Researcher: The target is a bL12 family ribosomal protein from Treponema, possibly just one domain of it, and the binder is a nanobody.

Target: MKKIIHIIITITFLALLNSCTHNSNDDIKKDSPSTNITQNQFSQNSTDNEEEQAEFTVILESFDPAKKMDVIKAVKAATGLGLKEAMAIVTGAPQVVKEGVSKADADKLIADITAAGGKVSKK

Starting nanobody: QVQLQESGGGLVEAGGSLRLSCLGSGLFSSILLVGWFRQAPGKEREFVASIEMGNGSTNYADSVKGRFTISRDNAKNTVYLQMSSLKPEDTAVYYCAGLTEDEDEVWGQGTQVTVSS

Backbone model:
């Protein structure tokens, strides 16, 4: 009897783990217990003077039907909604995914959903 | 805690038909979307068909459109793949997978379909 475990392992090997490493590993810069000010100044440096447009709306325009499950999972992660609500967004495309987000957050949402098989824009 | 089990695979001559079953156990009502996928030796897994469990809406890969039909029987916790006009290129291990309400994909163990020429 062949085991199917090999196929499951291949799916979980997707490179999404590298993105999370970036988030976590820079906690050192935060040093939060001792230095709220350091965090503020680092954040301030990240956001200073890049002000052309402060807030964006991210729209799912369409998706690859072959990747429908992956797109739904990405939209669920992006929105924090339940699976039913995320599925309704995907099947109702074109549909707003999230609004009132920063450029950096919008760009990350676009990257994540595009990698999953969605066609995404920001406005 | 949902588990999926495929059945109905086997050897069939080109032009023939098979019906695959994906039987769910546990909290099957938590599955909102079921898909069939297949993988031939040395190839990447590919999408075959999907069905939304609530409204019955379906999608098909272009390679199977018009030959395969996905359907559901929620009372029996089962999703079917009716395959007809089978070709040697359809030879693969077929898997069913589901998206559950909370997050996890659940996958069956697969069933072999072999189409002889």
């Amino acid at each position: 009897m062949k085991k199917i475990i090999h196929i499951i392992i291949t799916i979980t090997f997707l490179a999404l783990l590298n993105s999370c490493t970036h988030n976590s590993n820079d906690d050192i810069k935060k040093d939060s217990p001792s230095t709220n000010i350091t965090q503020n100044q680092f954040s301030q440096n990240s956001t200073d003077n890049e002000e052309e447009q402060a807030e964006f709306t991210v729209i799912l325009e369409s998706f690859d039907p072959a990747k429908k499950m992956d797109v739904i999972k990405a939209v669920k992660a992006a929105t924090g909604l339940g699976l039913k609500e995320a599925m309704a967004i995907v099947t109702g495309a074109p549909q707003v995914v999230k609004e009132g987000v920063s450029k950096a957050d919008a760009d990350k949402l676009i990257a994540d959903i595009t990698a999953a098989g969605g066609k995404v824009s920001k406005k | 805690q949902v588990q999926l089990q495929e059945s109905g695979g086997g050897l069939v001559e080109a032009g023939g038909s098979l019906r695959l079953s994906c039987l769910g156990s546990g909290l099957f009502s938590s599955i909102l979307l079921v898909g069939w996928f297949r993988q031939a030796p040395g190839k990447e897994r590919e999408f075959v068909a999907s069905i939304e469990m609530g409204n019955g809406s379906t999608n098909y890969a272009d390679s199977v459109k018009g030959r395969f039909t996905i359907s559901r029987d929620n009372a029996k916790n089962t999703v079917y793949l009716q395959m007809s006009s089978l070709k040697p290129e359809d030879t693969a291990v077929y898997y069913c997978a589901g998206l559950t309400e909370d997050e996890d994909e659940v996958w069956g163990q697969g069933t072999q379909v072999t189409v002889s020429s």

How does this design sit on the target?

Modeller: Every structure and outcome here comes from prediction, not laboratory measurement. Numbering runs sequentially along each chain, with no antibody scheme.

The nanobody covers a mostly helical patch. In CDR1, L32 lies against target L83, K84 and M87, and L33 against target K68 and M69. Framework residues F37 and F47 touch target M69 and A66, respectively. In CDR2, E52 forms a salt bridge with target K68 and touches M87, while N59 rests on target P65 and hydrogen-bonds to K68. In CDR3, L99 meets target M69, I72 and K73, and E105 pairs with target K73, close to the like-charged D70.

Researcher: Could L33->S in CDR1 strengthen binding?

Modeller: No, it likely reduces binding sharply. Leucine covers target K68 and M69, whereas the serine variant has no reliable placement on the target. A small polar side chain probably cannot replace that hydrophobic contact. The starting design remains the current lead.

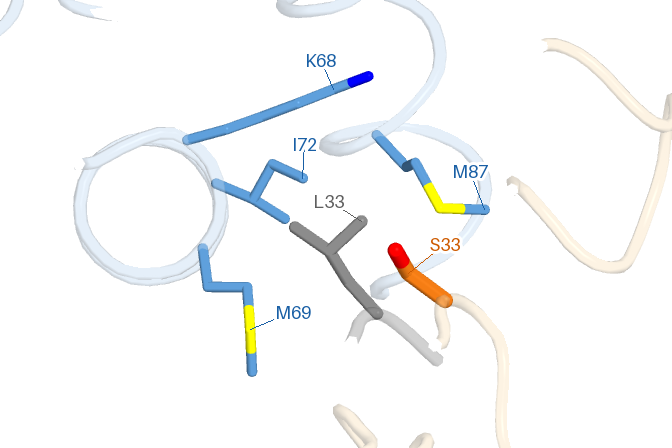
L33->S near target K68, M69, I72 and M87, with the old side chain gray, the new one orange and target residues blue. The close-ups each come from a single predicted structure, whose polar contacts are dashed; some don't hold up in repeat predictions, and the text doesn't count them.

Researcher: How does N59->S in CDR2 compare with the current lead?

Modeller: It is predicted to bind more weakly and is dropped. Asparagine touches target P65 and hydrogen-bonds to K68. Serine can hydrogen-bond too, but may be too short to do both jobs. With the variant's position uncertain, that is only an inference.

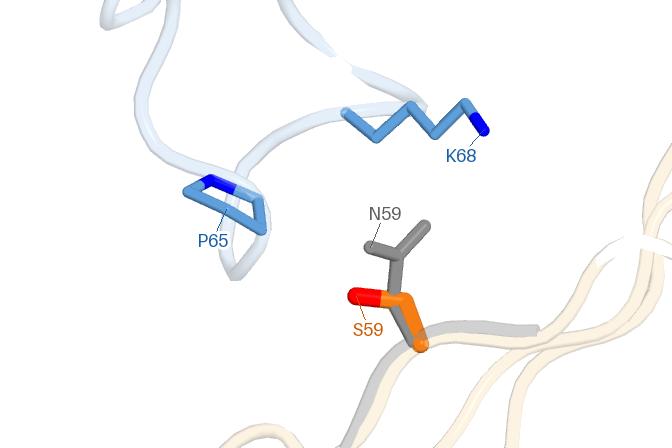
N59->S near target P65 and K68, with the variant overlaid on the earlier pose.

Researcher: Is L32->W in CDR1 an improvement?

Modeller: No, it is a large predicted regression. Leucine fits against target L83, K84 and M87, but with tryptophan no dependable binding arrangement emerges. The double ring may be too bulky there, and leucine stays.

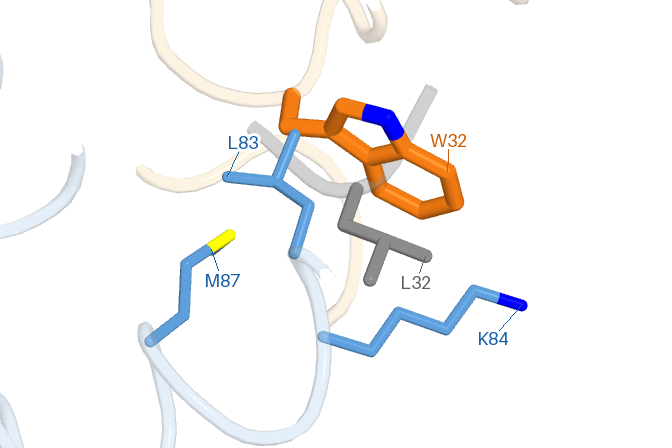
L32->W beside target L83, K84 and M87.

Researcher: Could L32->Y boost binding?

Modeller: Yes, it likely does, and this becomes the current lead. Tyrosine touches the same target residues as leucine: L83, K84 and M87. Elsewhere, binder E52 gains contact with target T91 and binder L99 with target L83, while binder F37 loses target M69. The benefit may come from this resettling of the interface more than from the ring itself.

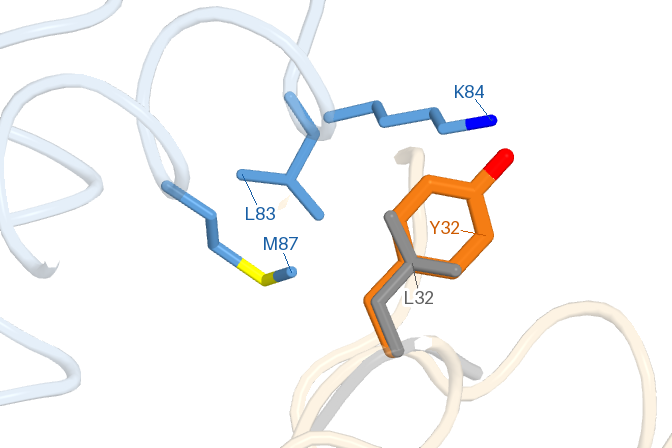
L32->Y beside target L83, K84 and M87.

Researcher: Describe how G54->E in CDR2 binds relative to that lead.

Modeller: It is expected to bind more tightly. Glycine makes no lasting contact, while glutamate reaches target K84 and forms a salt bridge. An acid plausibly suits this lysine-rich surface. The current lead now carries Y32 and E54.

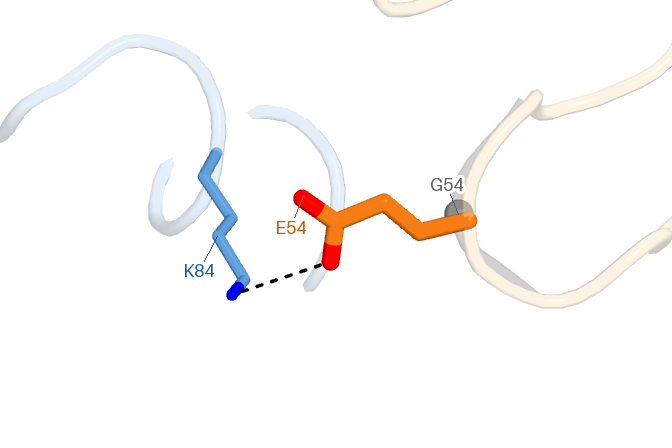
G54->E beside target K84.

Researcher: Does E54->K improve on it?

Modeller: No, predicted binding is much worse, so E54 stays. The glutamate pairs with target K84, and the lysine variant finds no convincing fit. Reversing the charge presumably turns attraction into repulsion, which supports the salt bridge as the reason glutamate helps.

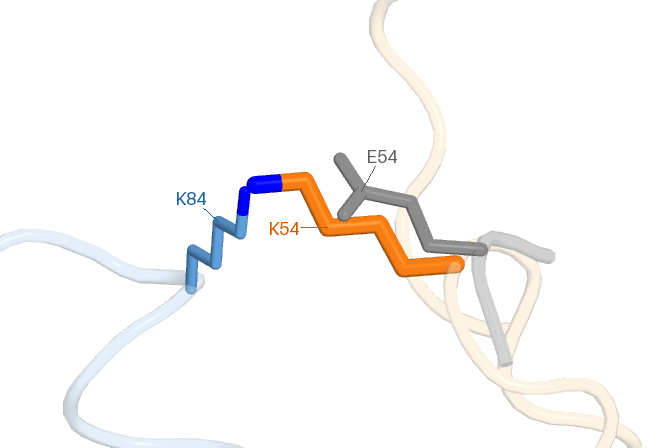
E54->K near target K84, with the variant overlaid on the earlier pose.

Researcher: Might N59->Y tighten binding?

Modeller: No, it likely weakens it greatly and is discarded. In place of asparagine's contacts with target P65 and K68, there is no trustworthy complex to inspect. The ring may crowd this spot, and its hydroxyl would lie too far out to stand in for the amide.

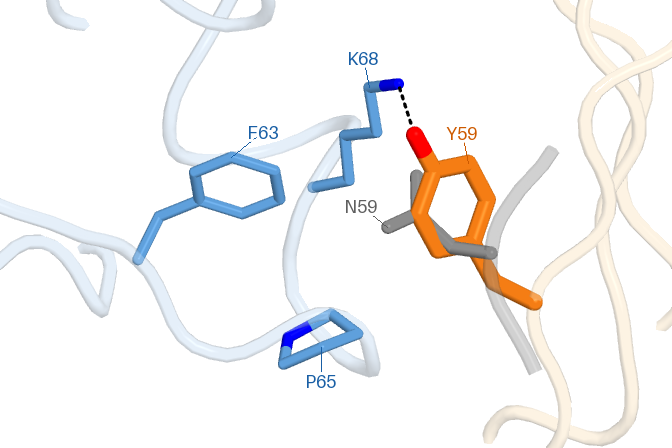
N59->Y near target F63, P65 and K68.

Researcher: How does E103->R in CDR3 fare?

Modeller: It is predicted to bind about as well as the current lead, which is unchanged. In the lead, E103 touches target K73 and forms a salt bridge with K76, while arginine keeps no regular contact. Binder F37 and A97 pick up target M69, but binder E52 loses its hydrogen bond and packing with target T91, and E54 packs less against target K84. These shifts may offset each other, and the bridge to K76 appears dispensable.

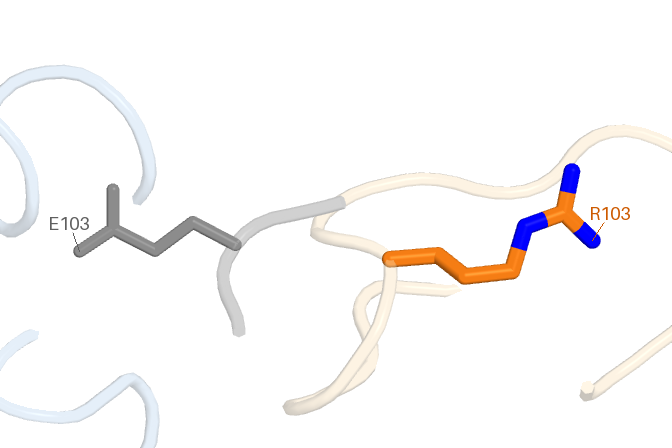
E103->R, with the old binder overlaid on the new pose and no target residue near enough to draw.

Researcher: Is N59->I a step forward?

Modeller: No, the prediction is a step back, and N59 is retained. Isoleucine touches target F63 as well as P65 and K68, but cannot hydrogen-bond to K68. Extra hydrophobic contact apparently does not repay that loss. Taken with serine and tyrosine, this suggests that both size and polarity matter here.

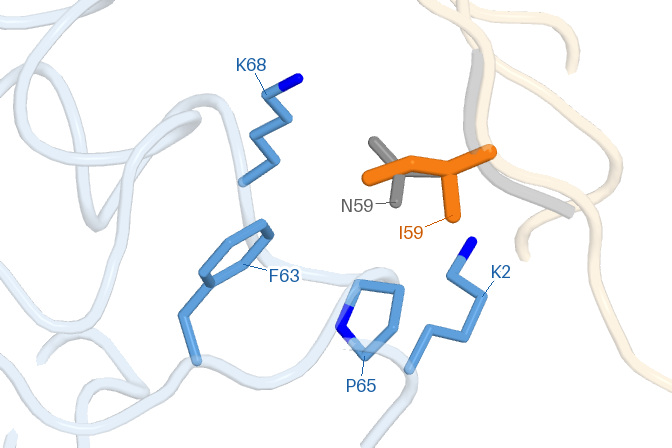
N59->I with target F63, P65, K68 and K2.

Researcher: Could S57->I in CDR2 increase affinity?

Modeller: Yes, it likely does. Serine only grazes target T91, while isoleucine settles against it. Threonine has a methyl group that a larger nonpolar side chain can cover, which may explain the gain. I57 joins Y32 and E54 in the current lead.

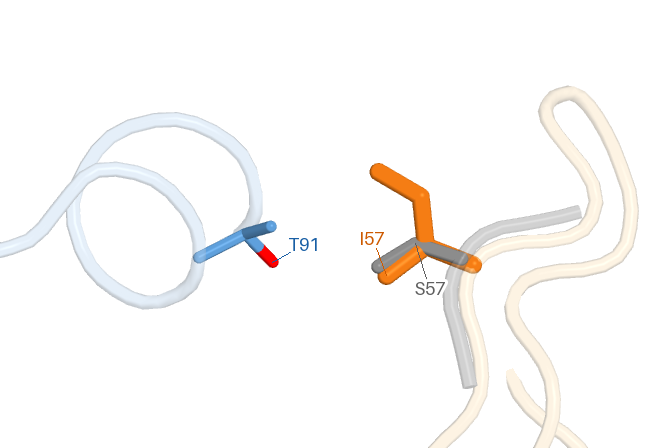
S57->I beside target T91.

Researcher: How does N55->S, in the same loop, compare?

Modeller: Modelled binding is essentially the same. Neither asparagine nor serine makes sustained contact with the target, so there is probably little to gain or lose in this exchange. The lead keeps N55.

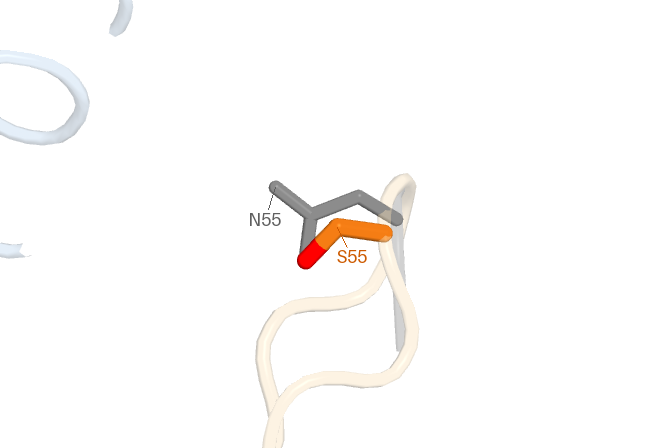
N55->S, with no target residue near enough to draw.

Researcher: Does E103->Y represent an improvement?

Modeller: No, predicted binding is neither better nor worse, and E103 stays. Tyrosine gives up the salt bridge to target K76 but still touches K73 and K76. It also reaches target G82 and L83 and hydrogen-bonds to the backbone of L81, G82 and L83. Meanwhile, binder L99 loses target K73. Gains and losses may cancel, so a richer set of contacts need not mean a better design.

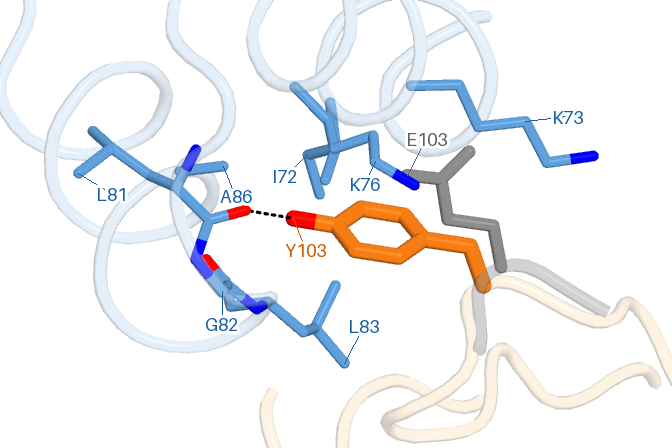
E103->Y among target I72, K73, K76, L81, G82, L83 and A86, with the old binder overlaid on the new pose.

Researcher: Could Y32->A enhance binding?

Modeller: No, binding likely stays level, and the lead keeps Y32. Alanine retains target M87 but loses L83 and K84. The contacts do not explain why that costs so little when tyrosine outperforms leucine. This lead also has E54 and I57, which may make it less dependent on position 32.

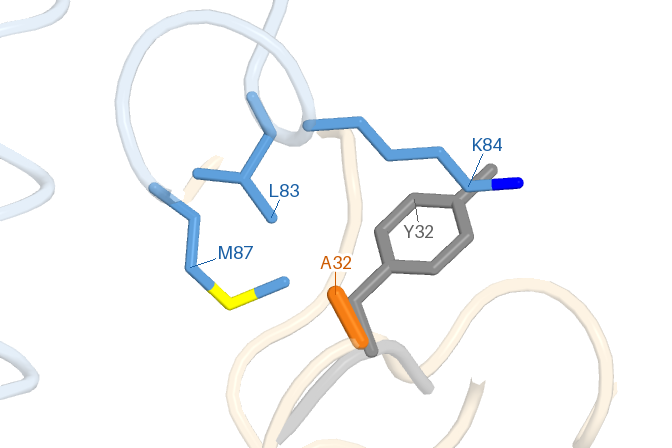
Y32->A beside target L83, K84 and M87.

Researcher: Describe how E101->Y in CDR3 compares with the current lead.

Modeller: It is expected to bind far more weakly and is set aside. Glutamate only brushes target K76, G82, L83 and K84, yet the tyrosine variant has no well-defined docking position. Such light contacts hardly account for the loss. Negative charge near the two lysines may matter, or the ring may crowd the interface or disturb the loop.

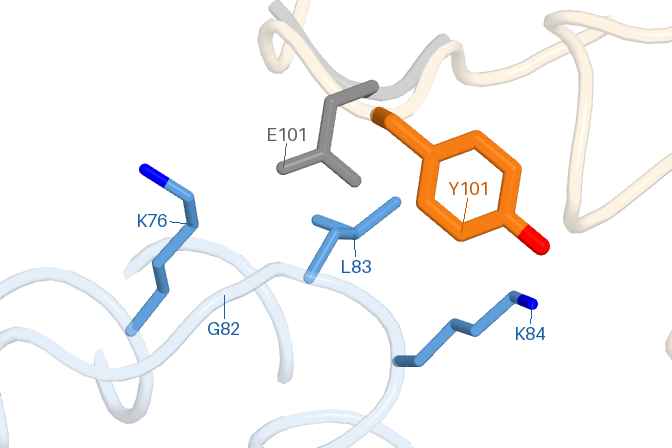
E101->Y near target K76, G82, L83 and K84, with the variant overlaid on the earlier pose.

Researcher: Is E52->R in CDR2 an improvement?

Modeller: No, it is a severe predicted regression, so E52 remains. Glutamate bridges to target K68, touches M87 and T91, and hydrogen-bonds to T91. The arginine variant cannot be placed with confidence. A longer, positive side chain would forfeit the salt bridge and probably repel K68.

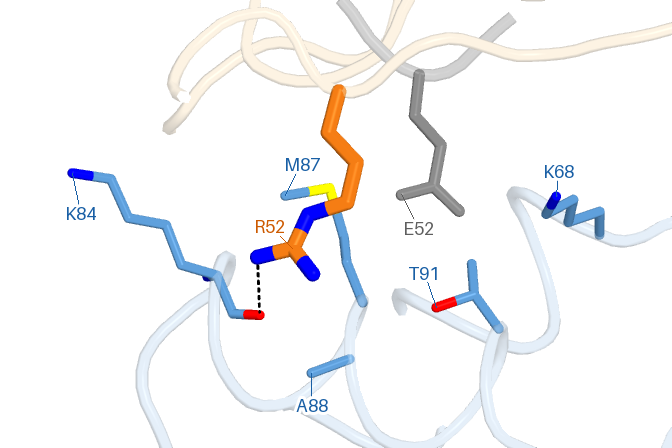
E52->R among target K68, K84, M87, A88 and T91.

Researcher: Could L99->V in CDR3 boost binding?

Modeller: No, it likely reduces binding greatly, and L99 stays. Leucine spans target M69, I72, K73 and L83, while valine yields no credible bound arrangement. Valine is also hydrophobic, but it is shorter and branches nearer the backbone, so it probably cannot fill the same space.

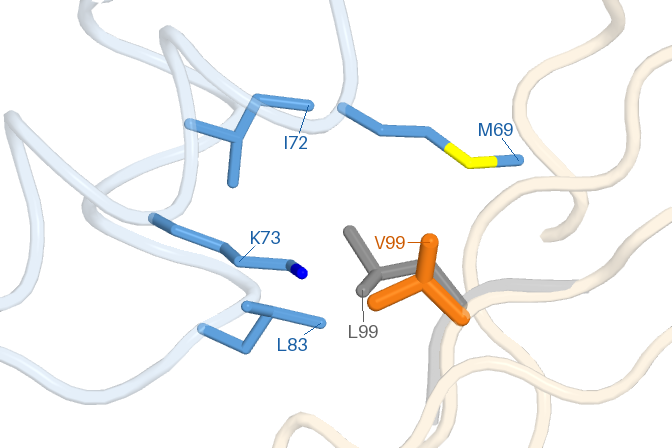
L99->V near target M69, I72, K73 and L83, with the variant overlaid on the earlier pose.

Researcher: Which design is best overall?

Modeller: The one combining L32->Y, G54->E and S57->I. It is predicted to bind far better than the start, with a confidently modelled interface.

Final nanobody: QVQLQESGGGLVEAGGSLRLSCLGSGLFSSIYLVGWFRQAPGKEREFVASIEMENGITNYADSVKGRFTISRDNAKNTVYLQMSSLKPEDTAVYYCAGLTEDEDEVWGQGTQVTVSS

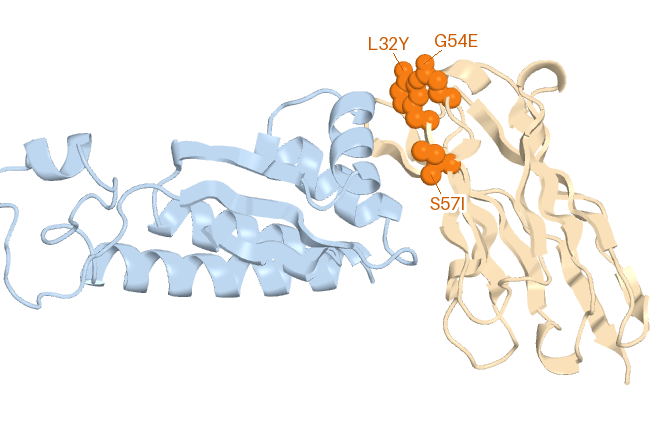
The whole final complex, with the target pale blue, the binder pale orange and side chains that differ from the start as orange spheres.

Researcher: What does this target want from a binder?

Modeller: The predictions favor well-fitted hydrophobic side chains alongside acids that meet the target's lysines. On the binder, that means leucine at 33 against target K68 and M69, leucine at 99 across target M69, I72, K73 and L83, and isoleucine at 57 on target T91. Glutamates at 52 and 54 pair with target K68 and K84, and asparagine at 59 is preferred for touching target P65 while hydrogen-bonding to K68. Binder F47 and E105 also make contacts, but no trial tests them.

Binder positions 55 and 103 tolerate the substitutions tried, and 32 accepts tyrosine or, in the final background, alanine. The predictions argue against shrinking either leucine, putting positive charge at 52 or 54, replacing N59 with serine, isoleucine or tyrosine, and placing tryptophan at 32 or tyrosine at 101.